The target is a nuclease with the sequence MDEKQLEKKFREQVKKRGGLALKFVSPGFRGVPDRLVLTLGKIHFVELKAPGKKPSPIQLVAHQIFARFGFPVWIVDSPESLNTFLDQL

The starting binder is a nanobody (VHH) with the sequence QVQLVESGGGLVQAGGSLRLSCAVSGRINSKLDMGWFRQAPGKEREFVATINGITGKTLYADSVKGRFTISRDTAKNMVFLQMNSLKIEDTALYYCAVGGWLSVTLSRDEADYLYWGQGTQVTVSS

Co-folded model of the target and the binder:
């Protein structure tokens, strides 16, 4: 499964569970996770990656900053990690 | 803030056993990976073991496989390292660590760990 197929399934499965997946952008703060997912009363940050790809050093720093504020980033890079994330919604 | 406090270190004879504990206080996501690293005098810190907070899968350094067991009490926010058949080479300062993101993939890279304790000394004598 390539990144485009994973991203499409991600959007569809989040919507199916009553959530909203948005692209997340922060101009001037590099490496932010690329998705914000809303469910009732909750926010989840997700980094979508093609299988076998790791976050860049800049993304790792950003993910750790988010975690320090209590918002650890989900890495979704496979059908397994996607299903694990979806089970937490 | 998040604090990690290791305990259970000490002096033990070769062939003996110790159980290390790490208590995690503060607000952290219980699904983050938790792991153990160690540093012997004059050496770089090295990976020992980790447990995935989502799947419960474990990963061990080759040098400790079959002798060490990592486990976790999620309700008490604790992680443990059972160390059996200890060798002189296991002498080190042992650190507890917590990961910086949520993943099903285990990592032995210390750069992937955000929070660290101050360490507990394990000394193995002949």
């Amino acid at each position: 499964m390539d990144e485009k197929q994973l991203e499409k399934k991600f959007r569809e499965q989040v919507k199916k569970r009553g959530g909203l997946a948005l692209k997340f952008v922060s101009p001037g703060f590099r490496g932010v996770p690329d998705r914000l997912v809303l469910t009732l009363g909750k926010i989840h940050f997700v980094e979508l990656k093609a299988p076998g790809k790791k976050p860049s050093p800049i993304q790792l720093v950003a993910h750790q900053i988010f975690a320090r504020f209590g918002f650890p980033v989900w890495i979704v890079d496979s059908p397994e990690s996607l299903n694990t994330f979806l089970d937490q919604l | 803030q998040v604090q990690l406090v290791e305990s259970g270190g000490g002096l033990v004879q070769a062939g003996g056993s110790l159980r290390l504990s790490c208590a995690v206080s503060g607000r952290i996501n219980s699904k983050l990976d938790m792991g153990w690293f160690r540093q012997a005098p004059g050496k770089e810190r090295e990976f020992v073991a980790t447990i995935n907070g989502i799947t419960g899968k474990t990963l061990y350094a080759d040098s400790v496989k079959g002798r060490f067991t990592i486990s976790r009490d999620t309700a008490k926010n604790m992680v443990f390292l059972q160390m059996n058949s200890l060798k002189i080479e296991d002498t080190a300062l042992y650190y507890c660590a917590v990961g910086g993101w949520l993943s099903v993939t285990l990592s032995r890279d210390e750069a992937d760990y955000l929070y660290w304790g101050q360490g507990t000394q394990v000394t193995v004598s002949s």

The site combines a target strand bearing W74 and I75, the adjoining loop residues P72, V73 and D77, and two helical stretches, one from L60 to R68 and the other from E80 to Q88. The nanobody, numbered sequentially rather than by an antibody scheme, approaches mainly through CDR3. Its W101 lies against target L60, Q64 and I75, and its L102 forms backbone hydrogen bonds with the target's V73 and I75. However plausible, the structures and binding effects described here are computed, not measured. Each variant is compared with the reference, the best design up to that point.

The mutation T55V, in CDR2, is predicted to leave binding essentially unchanged. Threonine grazes target E80, and the similarly sized valine grazes T84 instead. Such marginal contact probably makes the hydroxyl unimportant, and the reference keeps threonine.

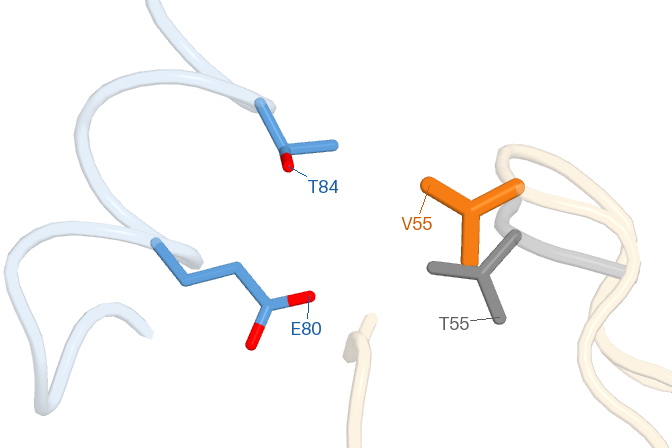
T55V is shown near target E80 and T84, with the old side chain gray, the new one orange and target residues blue. Dashes in these pictures mark polar contacts in a single prediction; the discussion ignores those that don't recur across predictions.

T105R, in CDR3, is predicted to improve binding. Threonine hardly reaches target D77, whereas the long arginine side chain lies against it and forms a salt bridge. Complementary charge is the likely source of the gain, and this variant becomes the reference.

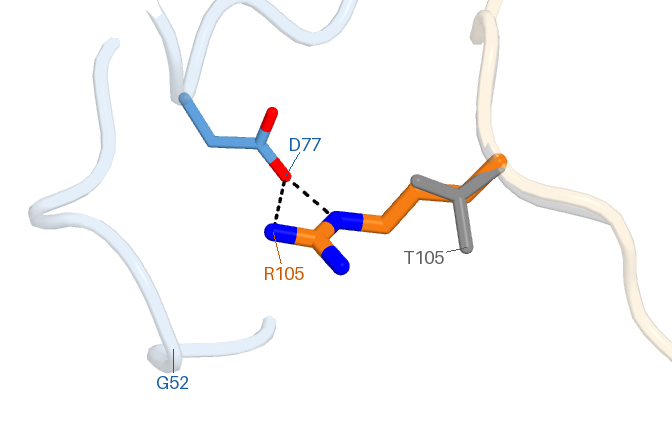
T105R is shown with target G52 and D77.

The CDR3 pair L102H and L114K is computed to be strongly unfavorable. In the reference, L102 rests on target P72 and W74, and L114 on Q64 and R68. The variant cannot be placed reliably, so its contacts are unknown. Polar replacements may suit both sites poorly, but their effects cannot be separated, and both leucines stay.

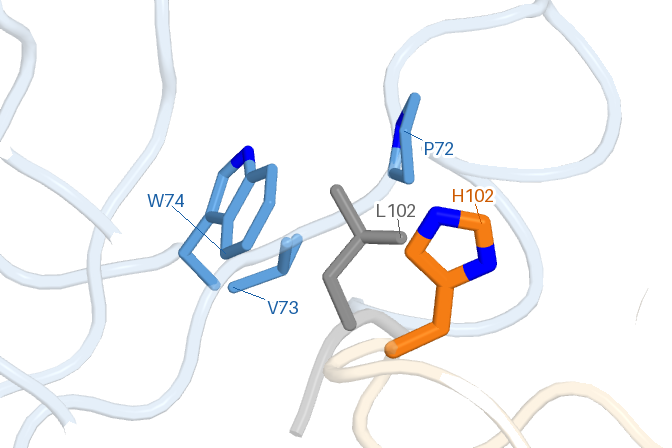
L102H is shown with target P72, V73 and W74.

With D112P and L114I, also in CDR3, the modelled interface deteriorates. Proline gives up the aspartate's faint contact with target L60 and Q64. Isoleucine still meets Q64 and R68 and adds a hydrogen bond from its backbone to R68. Elsewhere, binder L32 gains contact with P72, but W101 loses Q64. Proline may distort the loop, though this pair alone cannot show it, and neither mutation is kept.

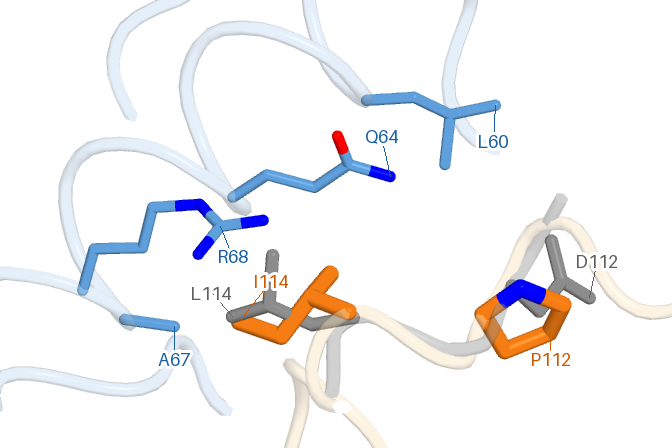
D112P and L114I are shown with target L60, Q64, A67 and R68.

The variant carrying K31L in CDR1 and D112T in CDR3 is predicted to bind more tightly. Lysine lies against target Q88, while leucine also reaches W74, whose aromatic ring suits a nonpolar neighbor. T112 makes no lasting contact. Binder L32 now meets P72, W101 forms a hydrogen bond to H63, and Y115 forms one to the backbone of A67. Either mutation could contribute, and both enter the reference.

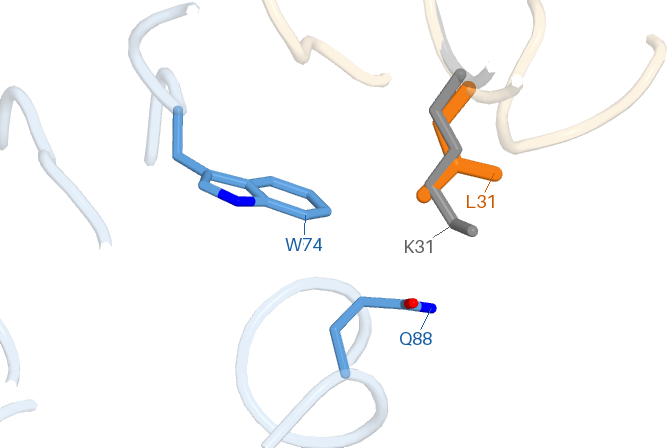
K31L is shown with target W74 and Q88.

Combining R105E with L114I is predicted to impair binding severely. Glutamate replaces the salt bridge to target D77 with two negative charges close together. Isoleucine preserves the leucine's contacts with Q64, A67 and R68, and its backbone again bonds to R68. Repulsion is the more plausible cause, although it is not tested alone, and the pair is discarded.

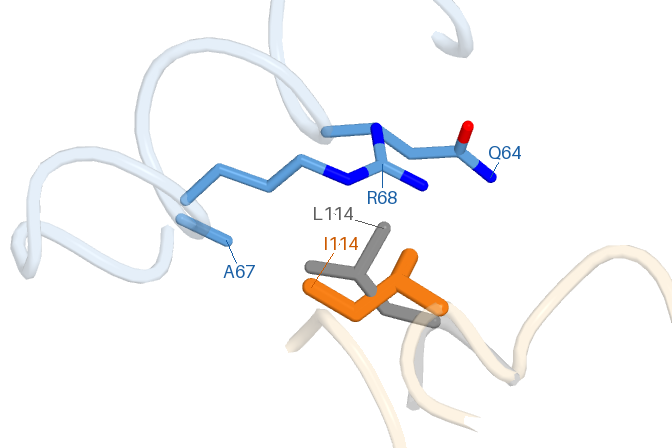
L114I is shown with target Q64, A67 and R68.

I54F, in CDR2, is computed to be highly unfavorable. Isoleucine fits against target W74 and T84, but no dependable binding geometry emerges with phenylalanine. Both are hydrophobic, so the size and rigid shape of the ring may be the difficulty. I54 remains.

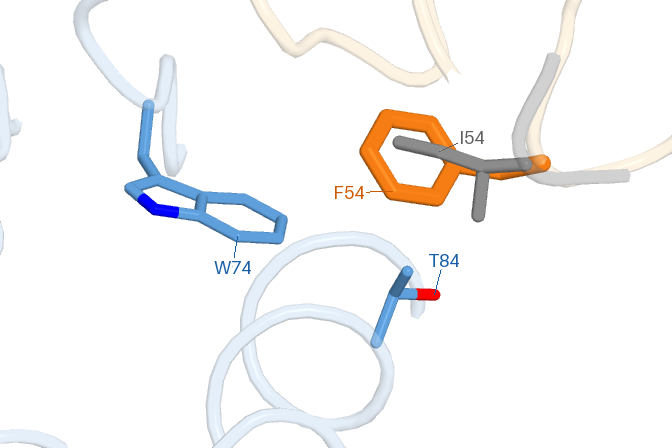
I54F is shown with target W74 and T84.

L31E together with L114F is predicted to bind more weakly. Glutamate only brushes target W74 and Q88, where leucine sits snugly. Phenylalanine spreads across L60, H63, Q64 and A67, with a backbone hydrogen bond to R68. The broader contact at 114 either fails to offset the loss at 31 or carries a cost of its own. The reference stands.

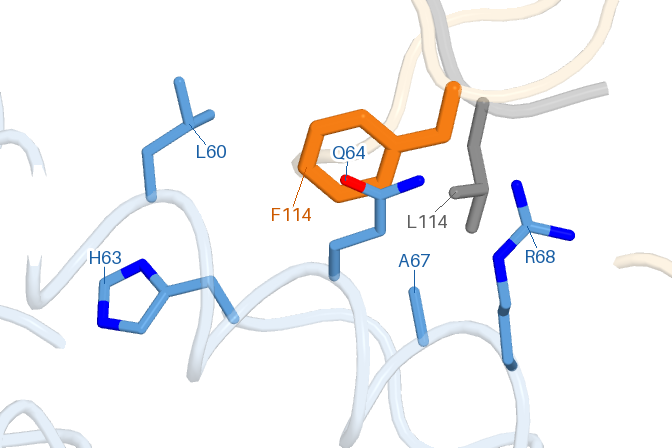
L114F is shown with target L60, H63, Q64, A67 and R68.

L32R, in CDR1, is predicted to impair binding greatly. Arginine keeps the leucine's contact with target P72 and forms a hydrogen bond to the backbone of A67, while binder Y115 loses its own bond to that backbone. This exchange hardly explains so large an effect, though confining a charge without an acidic partner may be costly. Leucine is retained.

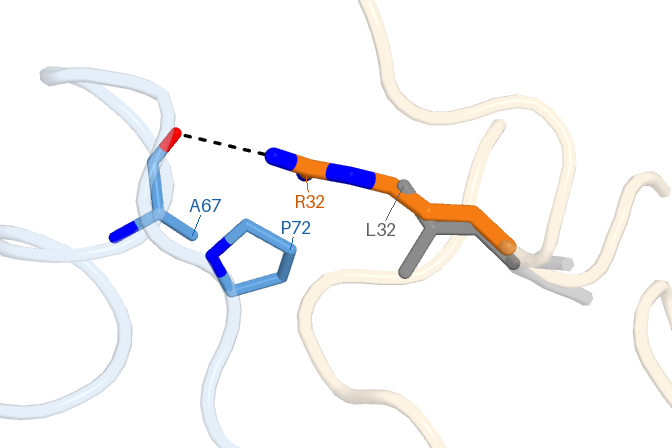
L32R is shown with target A67 and P72.

L102P is computed to be very unfavorable, and the variant finds no convincing position on the target. Leucine covers target P72 and W74 while its backbone pairs with V73 and I75. Proline has no amide hydrogen to donate and restricts the backbone, so it probably disrupts this pairing. It is not adopted.

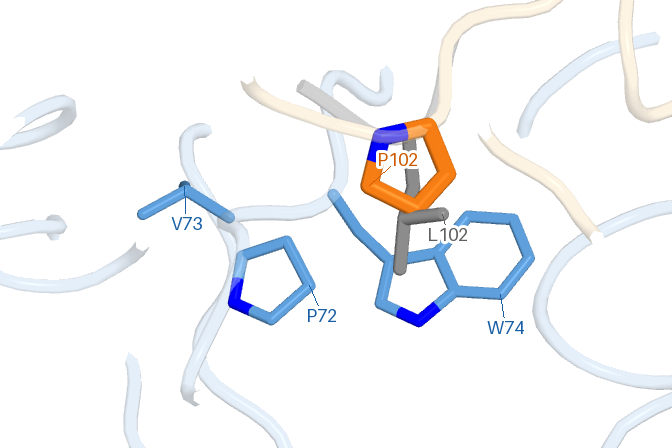
L102P is laid onto the earlier design's pose beside target P72, V73 and W74.

With G100T, in CDR3, the modelled interface improves markedly. Glycine has only glancing contact with target A67, P72 and V73. Threonine lies against H63 and Q64 and forms a hydrogen bond to Q64, apparently filling vacant space with a group suited to this polar helix face. Binder V104 gains contact with E80 and R105 settles against D77, although the contact of L32 with P72 fades and Y115 loses its bond to A67. This variant is the new reference.

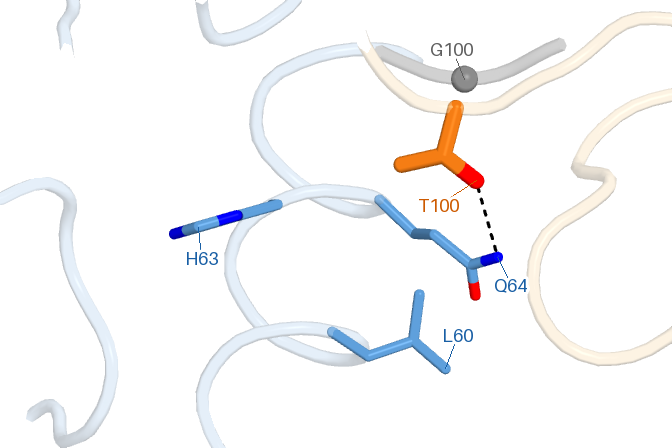
G100T is shown with target L60, H63 and Q64.

Y115G, in CDR3, is predicted to bind far more weakly. Tyrosine only skims target A67 and R68, and glycine loses even that. Binder T100 also loses its hydrogen bond to Q64, and L114 its contact with the same residue. The tyrosine, which is kept, probably supports the loop that presents these neighbors.

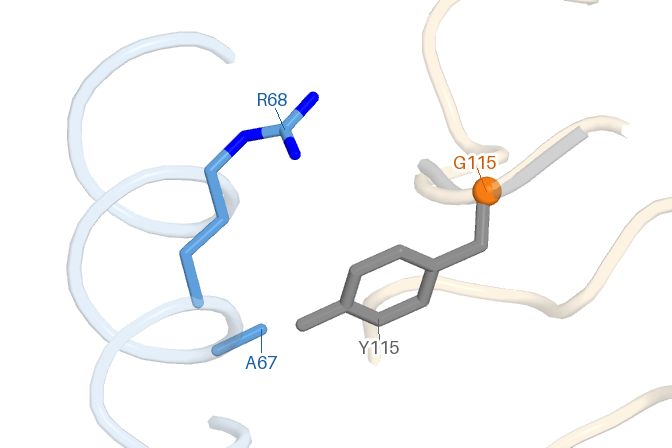
Y115G is shown with target A67 and R68.

L114I on its own is computed to be about neutral. Leucine touches target Q64, A67 and R68, and isoleucine only Q64, while binder L32 regains P72. The reference keeps leucine. This tolerance suggests that D112P and R105E account for the losses in their respective pairs, although those were built on earlier references.

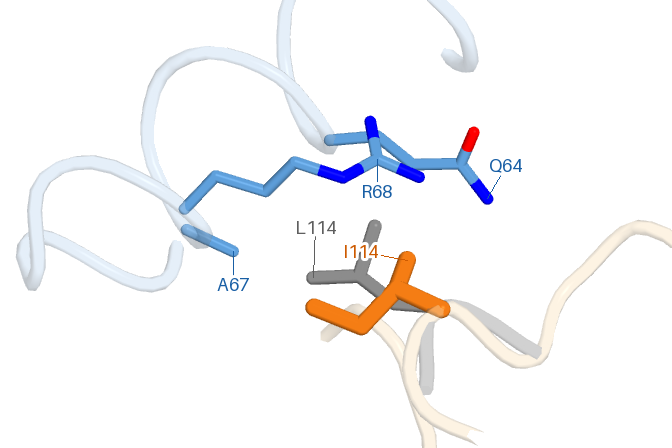
L114I is shown with target Q64, A67 and R68.

The CDR3 mutations R105L and Y113L together are predicted to impair binding sharply. No reliable complex is obtained. Leucine at 105 cannot form the salt bridge with target D77, while Y113, which scarcely meets Q64, may help shape the loop. Either loss could matter, and neither mutation is carried forward.

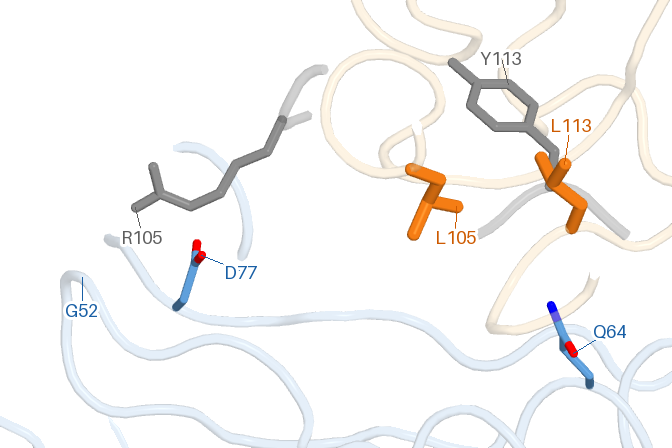
R105L and Y113L are laid onto the earlier design's pose beside target G52, Q64 and D77.

With L102R, the modelled interface deteriorates badly. Like leucine, arginine contacts target P72 and W74 and pairs its backbone with V73 and I75. Binder R105 gains a hydrogen bond to the backbone of target K53, but T100 loses its bond to Q64. Backbone pairing thus seems insufficient, and this nonpolar patch probably accommodates a charge poorly. L102 stays.

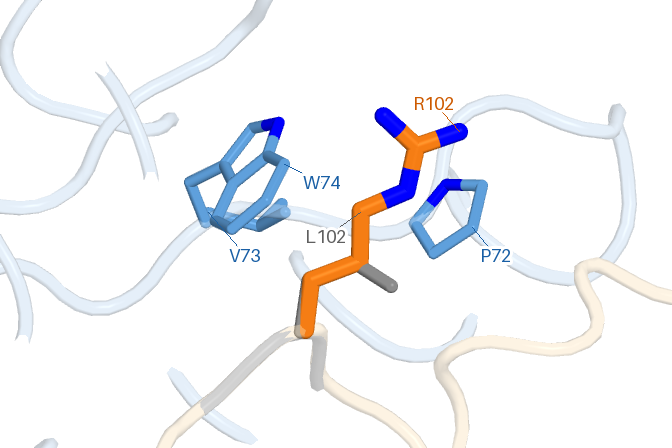
L102R is shown with target P72, V73 and W74.

V104T, in CDR3, makes little predicted difference to binding. Valine contacts target E80, S81 and T84, and threonine keeps the first two. This polar surface appears to accept either small branched side chain, and the reference retains valine.

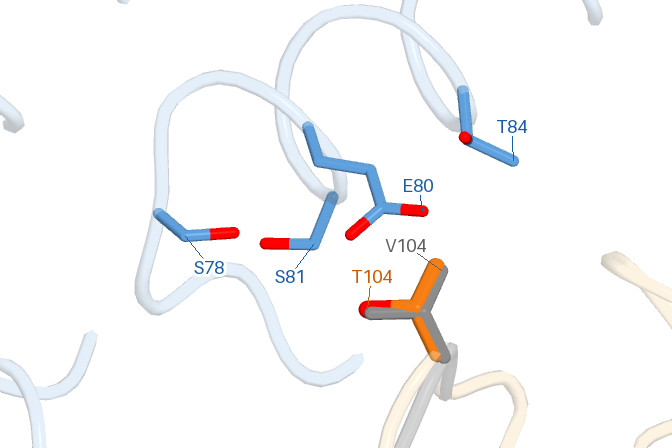
V104T is shown with target S78, E80, S81 and T84.

The variant with L32Y and T100P is predicted to bind much more weakly. Its placement on the target is uncertain. Proline removes the threonine that lies against target H63 and bonds to Q64, while tyrosine adds bulk where leucine only grazes P72. Their separate effects are unknown, and neither is kept.

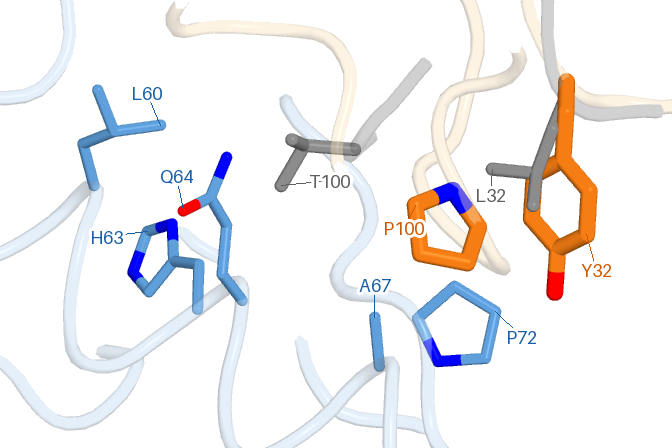
L32Y and T100P are laid onto the earlier design's pose beside target L60, H63, Q64, A67 and P72.

The best design overall carries K31L, G100T, T105R and D112T. It has a confidently modelled interface and is predicted to bind far more tightly than the starting nanobody. Its sequence is QVQLVESGGGLVQAGGSLRLSCAVSGRINSLLDMGWFRQAPGKEREFVATINGITGKTLYADSVKGRFTISRDTAKNMVFLQMNSLKIEDTALYYCAVGTWLSVRLSRDEATYLYWGQGTQVTVSS

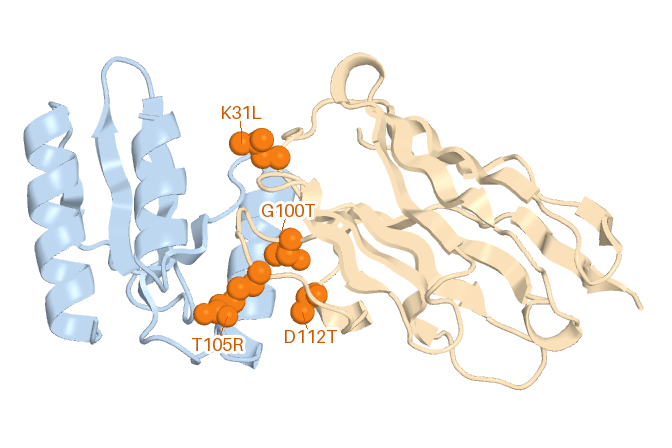
The final complex is shown with the target pale blue, the binder pale orange and the side chains that differ from the start as orange spheres.

Against this target, the predictions favor a CDR3 that pairs with the exposed strand and reaches the surfaces on either side. At its center, binder position 102 suits leucine, which covers target P72 and W74 while its backbone bonds to V73 and I75. Position 100 favors threonine, small and able to bond to Q64, and position 105 favors a long, positive side chain opposite D77. Binder W101, never varied, spans target P55, L60, H63 and I75. Compact aliphatic residues suit position 54, against W74 and T84, and position 114, beside Q64. Positions 55 and 104 accept valine or threonine. L31 and T112 are supported only as a pair, and neither is a main contact in the final model.

The predictions disfavor proline or arginine at 102, phenylalanine at 54, arginine at 32 and, on evidence from paired mutations, a negative charge facing D77 or proline at 100 or 112. They also favor keeping Y115, which makes little contact itself but appears to hold its neighbors in place.